A nanobody against a Nudix hydrolase domain-containing protein

The target is a Nudix hydrolase domain-containing protein from the Terrabacteria group.

Target sequence: MKLLQEIKNYQPCNQQEACDRARMLDYMAHHPDYLSRENQTAHFSASIWTINKARTKTLMVYHNIYDSWSWIGGHADGIEDLRAVALRELQEETGVRHAVLVRPDIFSLEILTVDGHIKNGNYVSSHLHMNVTYLAEADENEALLVNENENQAVQWWSFEDALKVPKEPWFVTWIYKKLIEKVLVDKVQAQK

Starting nanobody, numbered sequentially along the chain: QVQLQESGGGLVQAGGSLRLSCAASGISVSRKRMAWYRQTPGKQRERIAIIFPGDSTVYVDSVKGRFTISRDDAKNTMYLQMNSLIPEDTAVYYCNLRLNIRGVITDFWGRGTQVTVSS

Modelled complex:
């Protein structure tokens, strides 16, 4: 299914998602380069909320640039299949090779700000990530590998601790709480 | 002028304990990313424990459950509690403080303290 149609079909769970979905659809209609970092104002990214089989823990990285514990993700870079982007980034960032998408459709969406920063000696201006998040399951006992070019650590956190260890309150309030709540609702529905 | 000074190293028998201290001056340890590294002759420094802003911690597998990194903001000091020491823990231990201001990274290092674990 094409990305545009996936976002059109997405059912927002709150006002944040309703607002951000509408802005993504409008942006895509007016900016054909929405998958590419050549669009220095805004571009798509994909993230992957990775949980253990018991649905009690999530896998996070401590990101060098953001200086915080965060979910895993990366740039689309012209690739429309954002599921493939998300799974690739999971493997590259954490070494996890055997993650499975819990379902093929978008699990959450959000527009993220990226502050201006230095990367490889060059200033990168502030911009927006139009982000979609997929839900994956992995074995918490699988060996982890830190990609030290990007991160300082990779670790499983309980859902409770995942809300405490990030240093950016906006992400905890609007993203991680949403993701955890949706995982727990999904678990109840799967039991039926 | 930023200085980091390690102390608490020495000779200890296998199974024993040591507590390393890293006293900072010219910079606060509060809400900083700090770490302990160790180095044996002929090898690169190994980062063995990290304490992040917000006090989450990470350890390499070889020290998990035996070593605990912590800090005391009032004393402006970071610690490494080392329990159940084995001869393989013999190394020079270094304190590190890292500043990261939107991608501009500055590392400060202590001079190191020797830990020797006898069998």
């Amino acid at each position: 299914m094409k990305l545009l149609q996936e976002i059109k079909n997405y059912q927002p769970c709150n006002q944040q998602e309703a607002c951000d979905r509408a802005r993504m659809l409008d942006y895509m209609a007016h900016h054909p380069d929405y998958l590419s970092r050549e669009n220095q104002t805004a571009h798509f990214s994909a993230s992957i909320w990775t949980i253990n089989k018991a649905r009690t823990k999530t896998l996070m990285v401590y990101h060098n640039i953001y200086d915080s514990w965060s979910w895993i993700g990366g740039h689309a870079d012209g690739i429309e299949d954002l599921r493939a982007v998300a799974l690739r980034e999971l493997q590259e960032e954490t070494g996890v090779r055997h993650a499975v998408l819990v379902r093929p459709d978008i699990f959450s969406l959000e527009i993220l700000t990226v502050d201006g920063h230095i990367k490889n000696g060059n200033y990168v201006s502030s911009h927006l990530h139009m982000n979609v998040t997929y839900l994956a399951e992995a074995d918490e006992n699988e060996a982890l590998l830190v990609n030290e070019n990007e991160n300082q650590a990779v670790q499983w956190w309980s859902f409770e601790d995942a809300l405490k260890v990030p240093k950016e309150p906006w992400f905890v309030t609007w993203i991680y709480k949403k993701l955890i709540e949706k995982v727990l609702v999904d678990k109840v529905q799967a039991q039926k | 002028q930023v200085q980091l000074q390690e102390s608490g190293g020495g000779l200890v028998q296998a199974g024993g304990s040591l507590r390393l201290s890293c006293a900072a001056s010219g910079i606060s340890v509060s809400r900083k990313r700090m770490a302990w590294y160790r180095q044996t002759p002929g090898k690169q420094r190994e980062r063995i424990a990290i304490i992040f802003p917000g006090d989450s911690t990470v350890y390499v597998d070889s020290v998990k459950g035996r070593f605990t990194i912590s800090r005391d903001d009032a004393k402006n000091t970071m610690y490494l509690q080392m329990n159940s020491l084995i001869p393989e823990d013999t190394a020079v231990y270094y304190c590190n403080l890292r500043l990261n201001i939107r991608g501009v990274i500055t590392d400060f290092w202590g001079r190191g303290t020797q830990v020797t674990v006898s069998s």

All structures and effects described here were predicted by computation, and none was measured in an experiment.

1. The first variant changed Ser56 to Trp and Thr57 to Met in the nanobody's CDR2, and predicted affinity was far lower than for the starting design, which remained the reference. Ser56 had hydrogen-bonded to the target's Trp69 and nestled against that residue, Trp157 and Val165, whereas Thr57 only grazed the target's Gln155. The variant could not be placed reliably on the target. An indole may have been too large for the serine's niche, though the two changes were not tested separately.

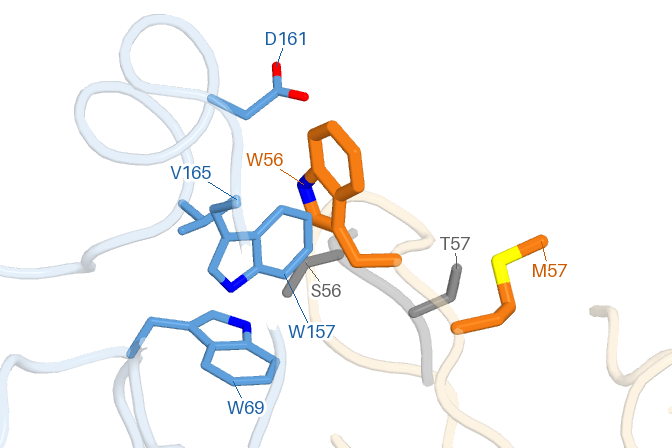
Ser56 to Trp and Thr57 to Met near the target's Trp69, Trp157 and Val165, with old side chains in gray, new ones in orange and target residues in blue. Each close-up shows one of several predicted models, with close polar atoms joined by dashes; only those that persist from model to model count as bonds in the text.

2. Phe52 to Tyr and Thr57 to Ile in CDR2, together with Asn100 to Ile in CDR3, lowered predicted affinity sharply. In the reference, Phe52 lay against the target's Tyr62, Trp69, Gln152 and Ala153, and Asn100 made a hydrogen bond to the backbone of the target's Asn64. No dependable binding mode emerged. Tyrosine adds a hydroxyl that needs room and a partner, and isoleucine has no side-chain amide for hydrogen bonding, so either could have contributed.

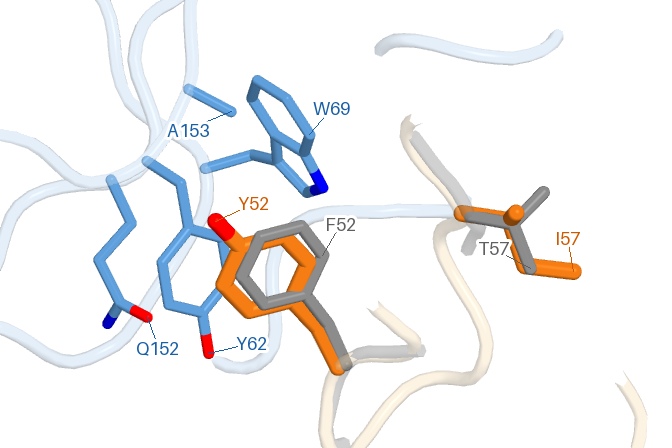
Phe52 to Tyr and Thr57 to Ile, overlaid on the reference pose, with the target's Tyr62, Trp69, Gln152 and Ala153.

3. With Pro53 changed to Arg in CDR2, predicted affinity was lower. The proline had made only glancing contact with the target's Tyr62, Asp67 and Lys167, and the arginine's position was too uncertain to interpret. Since proline restricts the backbone, I suspect it helped hold the loop in shape.

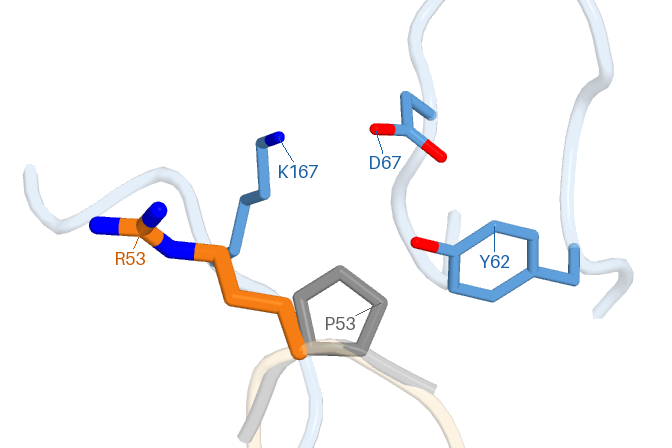
Pro53 to Arg, superimposed on the reference pose, beside the target's Tyr62, Asp67 and Lys167.

4. Changing Val58 to Ile in CDR2 gave a far lower predicted affinity. The valine had rested on the target's Trp69 and Ala153, both in strands, and the variant yielded no trustworthy model of the complex. Isoleucine is just one carbon larger and equally hydrophobic, and the contacts did not explain so large a loss.

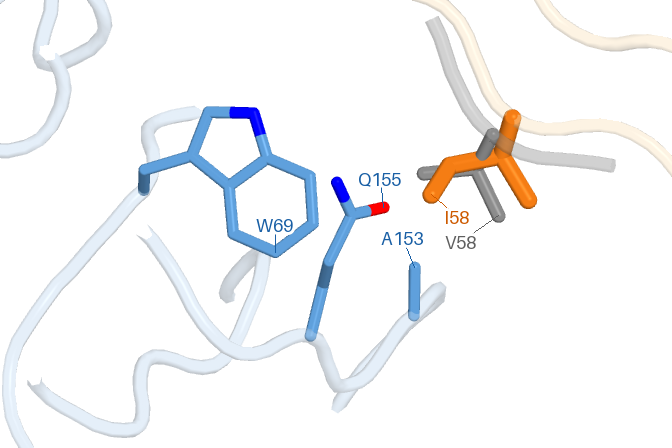
Val58 to Ile with the target's Trp69, Ala153 and Gln155.

5. This variant combined Ile50 to Leu and Val58 to Thr in CDR2 with Arg102 to Leu in CDR3, and its predicted affinity was lower. Leu50, like the isoleucine, only brushed the target's Gln152. The more polar Thr58 stayed on the target's Trp69 but lost Ala153. Leu102 kept the packing on the target's His117 and the backbone-to-backbone hydrogen bond with Ile118, but gave up the arginine's packing and salt bridge with Asp115. The losses at either 58 or 102 could account for the decline.

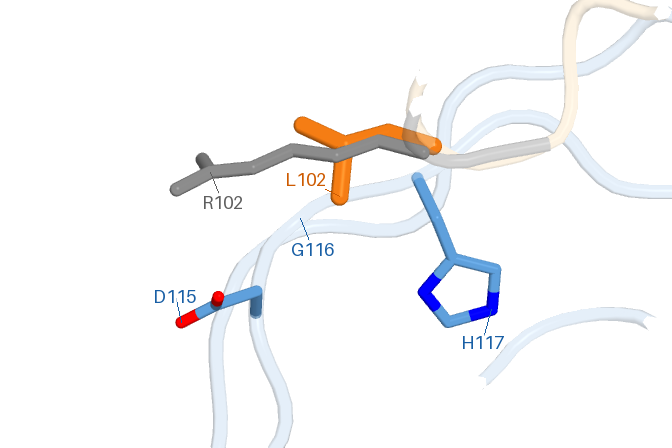
Arg102 to Leu beside the target's Asp115, Gly116 and His117.

6. Ser56 to Met in CDR2 was paired with Asn100 to Met in CDR3. Predicted affinity fell a long way, and the placement of the nanobody became uncertain. Both polar side chains had made hydrogen bonds, Ser56 to the target's Trp69 and Asn100 to the backbone of its Asn64. Methionine is longer and a poor hydrogen-bonding partner, so it probably replaced neither well.

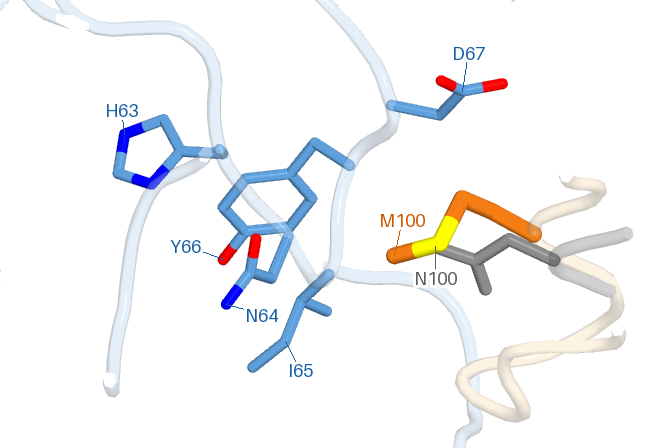
Asn100 to Met alongside the target's residues from His63 to Asp67.

7. The single change of Ile50 to Gln in CDR2 raised predicted affinity, and this variant became the reference. Where isoleucine had scarcely reached the target's Gln152, the longer, polar glutamine formed a hydrogen bond to its backbone. The nanobody's framework residue Arg47 lost its own bond to that backbone, while Ile105 in CDR3 gained packing on the target's Asn64. With one hydrogen bond traded for another, the benefit may have come from a closer overall fit.

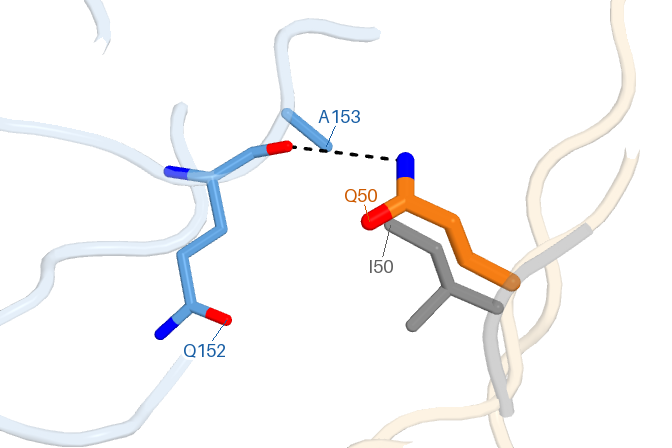
Ile50 to Gln next to the target's Gln152 and Ala153.

8. Three CDR2 changes, Gln50 to Glu, Phe52 to Tyr and Ser56 to Glu, left predicted affinity far below that of the new reference. The model did not settle on a convincing arrangement. Glutamate lacks the amide donor that Gln50 may have offered the backbone of the target's Gln152, and at 56 it would bring a charge up against the target's Trp157 and Val165. Tyr52 again altered the ring that lay on the target's Tyr62 and Trp69. Any of the three could have been responsible.

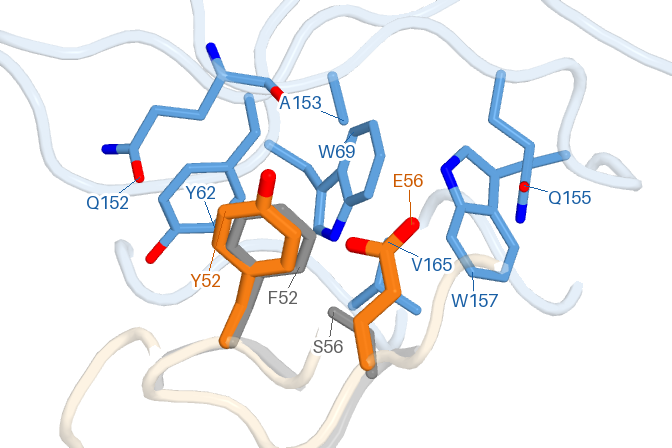
Phe52 to Tyr and Ser56 to Glu, laid onto the reference pose, among target residues including Tyr62, Trp69, Trp157 and Val165.

9. Arg33 to Ser in CDR1, with Gln50 to Met and Val58 to Ile in CDR2, gave a far higher predicted affinity, and all three changes were carried into the new reference. Ser33 hydrogen-bonded to the target's Gln152 as the arginine had, but with a much smaller side chain. Met50 packed against Gln152 in place of the glutamine's bond to its backbone. Val58 had by then been touching only the target's Trp69, and Ile58 extended this to Gln155 and Trp157. Elsewhere the nanobody's Arg47 lost its salt bridge to Glu148, Phe52 its contact with Gln152, and Arg102 its packing on His117.

Ile58 had fared very badly on its own in variant 4, so its effect appeared to depend on its surroundings. Perhaps the changes at 33 and 50 let the nanobody sit in a way that accommodated the extra carbon, but no one change could be credited with the gain.

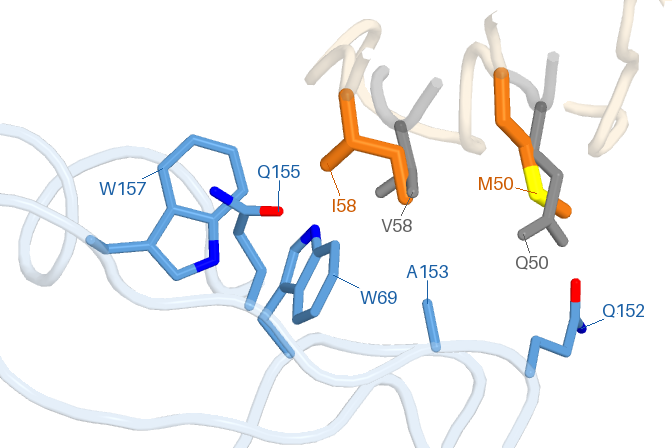
Val58 to Ile and Gln50 to Met with the target's Trp69, Gln152, Gln155 and Trp157.

10. Pro53 to Arg was tried again on this background, and predicted affinity came out lower. In the reference, the proline now lay against the target's Tyr62 and Lys167. Arginine kept Lys167 and engaged the target's Asp67 through packing, a salt bridge and a hydrogen bond to its backbone, while the nanobody's Val104 gained contact with the target's Ile118. The Tyr62 contact was lost, however. An exposed salt bridge often contributes little, and here it may not have made up for the proline's packing and rigidity.

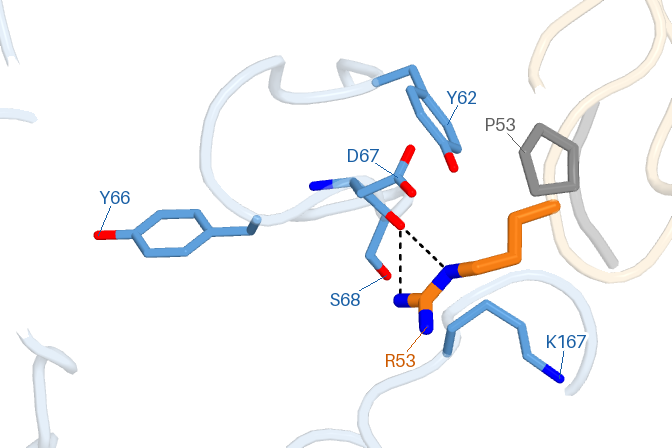
Pro53 to Arg near the target's Tyr62, Asp67 and Lys167.

11. When Gly103 in CDR3 was changed to Asn, predicted affinity dropped steeply. The glycine had only skimmed the target's loop residues Asn64 and Ile65, whereas asparagine packed on Ile65 and hydrogen-bonded to the backbone of the target's Ile118. These added contacts did not explain the loss. CDR3 may need glycine's backbone freedom or small size here.

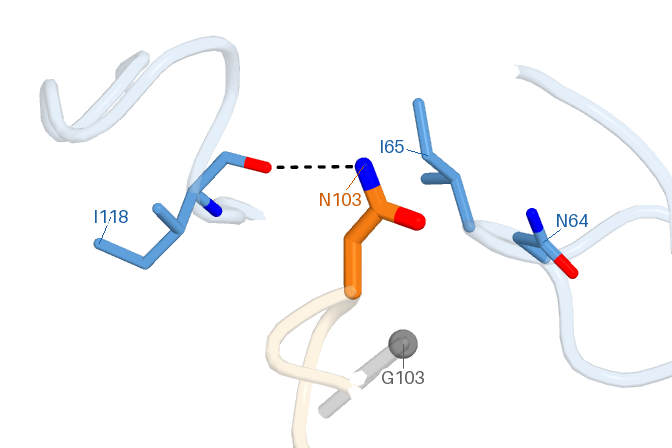
Gly103 to Asn with the target's Asn64, Ile65 and Ile118.

12. Phe52 to Tyr together with Ser56 to Tyr, both in CDR2, produced a much lower predicted affinity. Phe52 had been seated on the target's Tyr62, Trp69 and Ala153, and Ser56 had bonded to Trp69 while touching Trp157 and Val165. The variant had no reliable docked position. Tyrosine carries its hydroxyl much farther from the backbone than serine does, and enlarging both residues probably crowded the surface around Trp69.

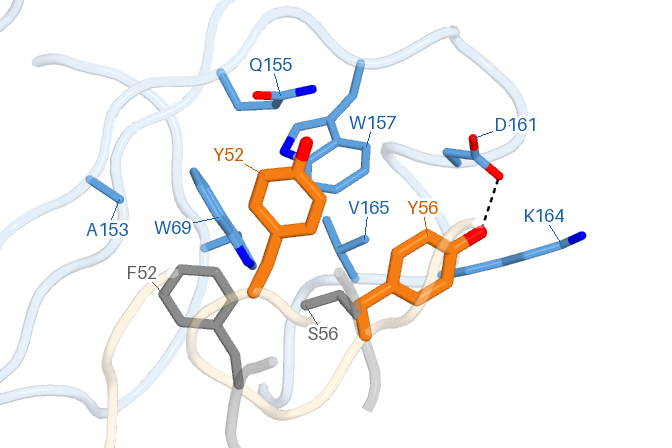
Ser56 to Tyr and Phe52 to Tyr, with target residues including Trp69, Ala153, Trp157 and Val165.

13. Predicted affinity for Pro53 to Leu in CDR2 plus Gly103 to Gln in CDR3 was far lower than for the reference. Pro53 had leaned on the target's Tyr62 and Lys167, and Gly103 had passed close to its Asn64 and Ile65. The modelled complex was too doubtful to show what replaced these contacts. Both positions had already suffered from single changes, consistent with proline and glycine shaping their loops.

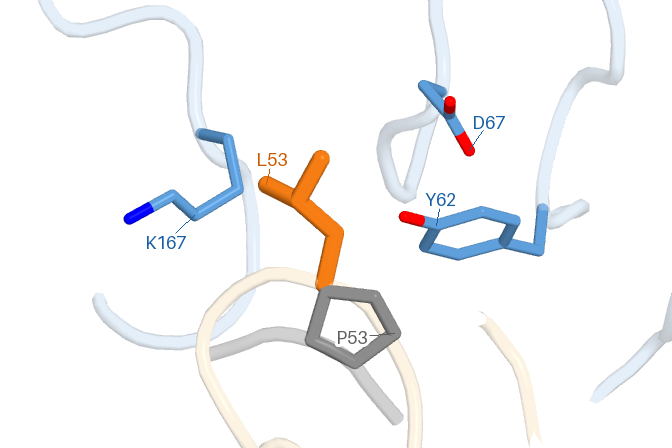
Pro53 to Leu beside the target's Tyr62, Asp67 and Lys167.

14. Phe52 to Trp, alone in CDR2, made predicted affinity far lower. No credible pose was found to replace the one in which the phenyl ring met the target's Tyr62, Trp69 and Ala153. As the only change, it showed that aromatic character was not enough. The site probably fits phenylalanine closely, which would also agree with the three variants containing Tyr52.

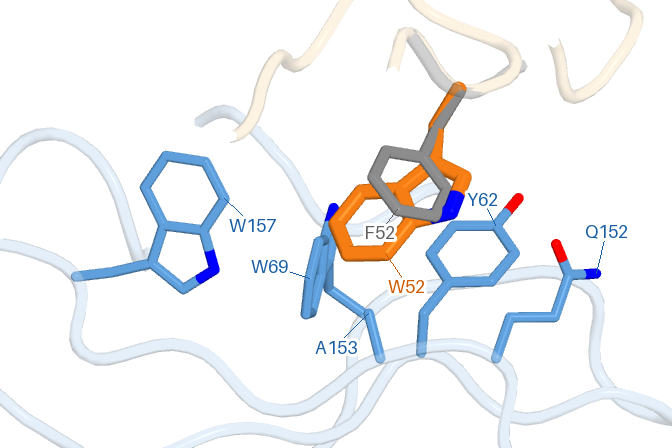
Phe52 to Trp, overlaid on the reference pose, with the target's Tyr62, Trp69, Gln152, Ala153 and Trp157.

15. Arg98 to Lys and Ile101 to Thr, both in CDR3, gave a higher predicted affinity, and both were kept. Arg98 had hardly met the target's Gln152, whereas the slimmer lysine, with the same charge, packed against it. Neither isoleucine nor threonine at 101 made a lasting contact with the target. The lysine offered the more visible explanation, but an indirect effect of Thr101 on the loop could not be excluded.

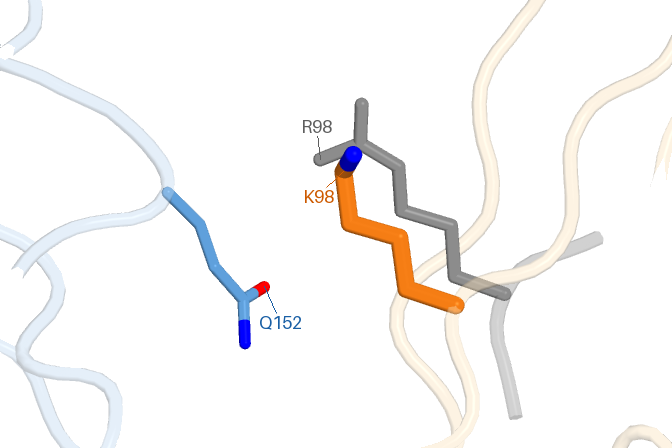
Arg98 to Lys next to the target's Gln152.

Variant 15 was the best design overall, with a confidently modelled interface and a far higher predicted affinity than the start. It carried Arg33 to Ser, Ile50 to Met (by way of Gln), Val58 to Ile, Arg98 to Lys and Ile101 to Thr.

Final sequence: QVQLQESGGGLVQAGGSLRLSCAASGISVSRKSMAWYRQTPGKQRERIAMIFPGDSTIYVDSVKGRFTISRDDAKNTMYLQMNSLIPEDTAVYYCNLKLNTRGVITDFWGRGTQVTVSS

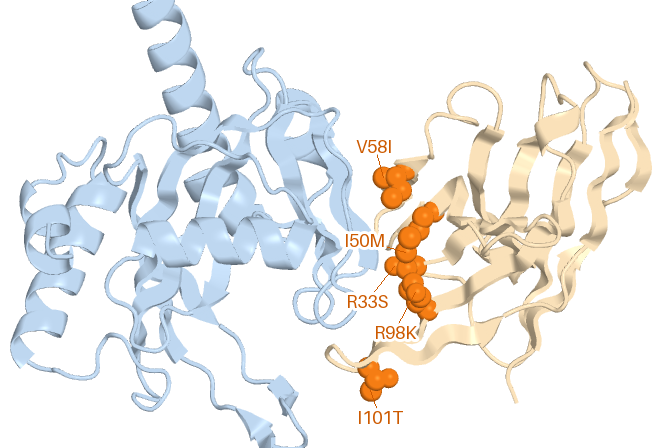
The final complex, with the target in pale blue, the nanobody in pale orange and the side chains that differ from the start as orange spheres.

For this target, the predictions favored a closely fitted CDR2 over the strand residues around Trp69. That meant the nanobody's Phe52 on the target's Tyr62, Trp69 and Ala153, Pro53 on Tyr62 and Lys167, and a small, polar Ser56 bonded to Trp69 and touching Val165 in a helix. The nanobody's hydrophobic Ile58 covered Trp69, Gln155 and Trp157, but was favored only in company with Ser33 and Met50.

The target's Gln152 was a second focus. In the final model it made a hydrogen bond with the nanobody's Ser33, another through its backbone with Arg47, and a packing contact with Lys98. Position 50 did well with a long, uncharged side chain, although Met50 was not among the final contacts. In CDR3, the predictions favored keeping the polar Asn100 and the hydrophobic Ile105 against the target's Asn64, and glycine at 103.

They disfavored larger rings at 52 and replacement of Pro53 or Gly103, even where the new side chain added hydrogen bonds or a salt bridge. Bulky or charged residues at 56 and hydrophobic ones at 100 also accompanied large losses in predicted affinity, though always alongside other changes.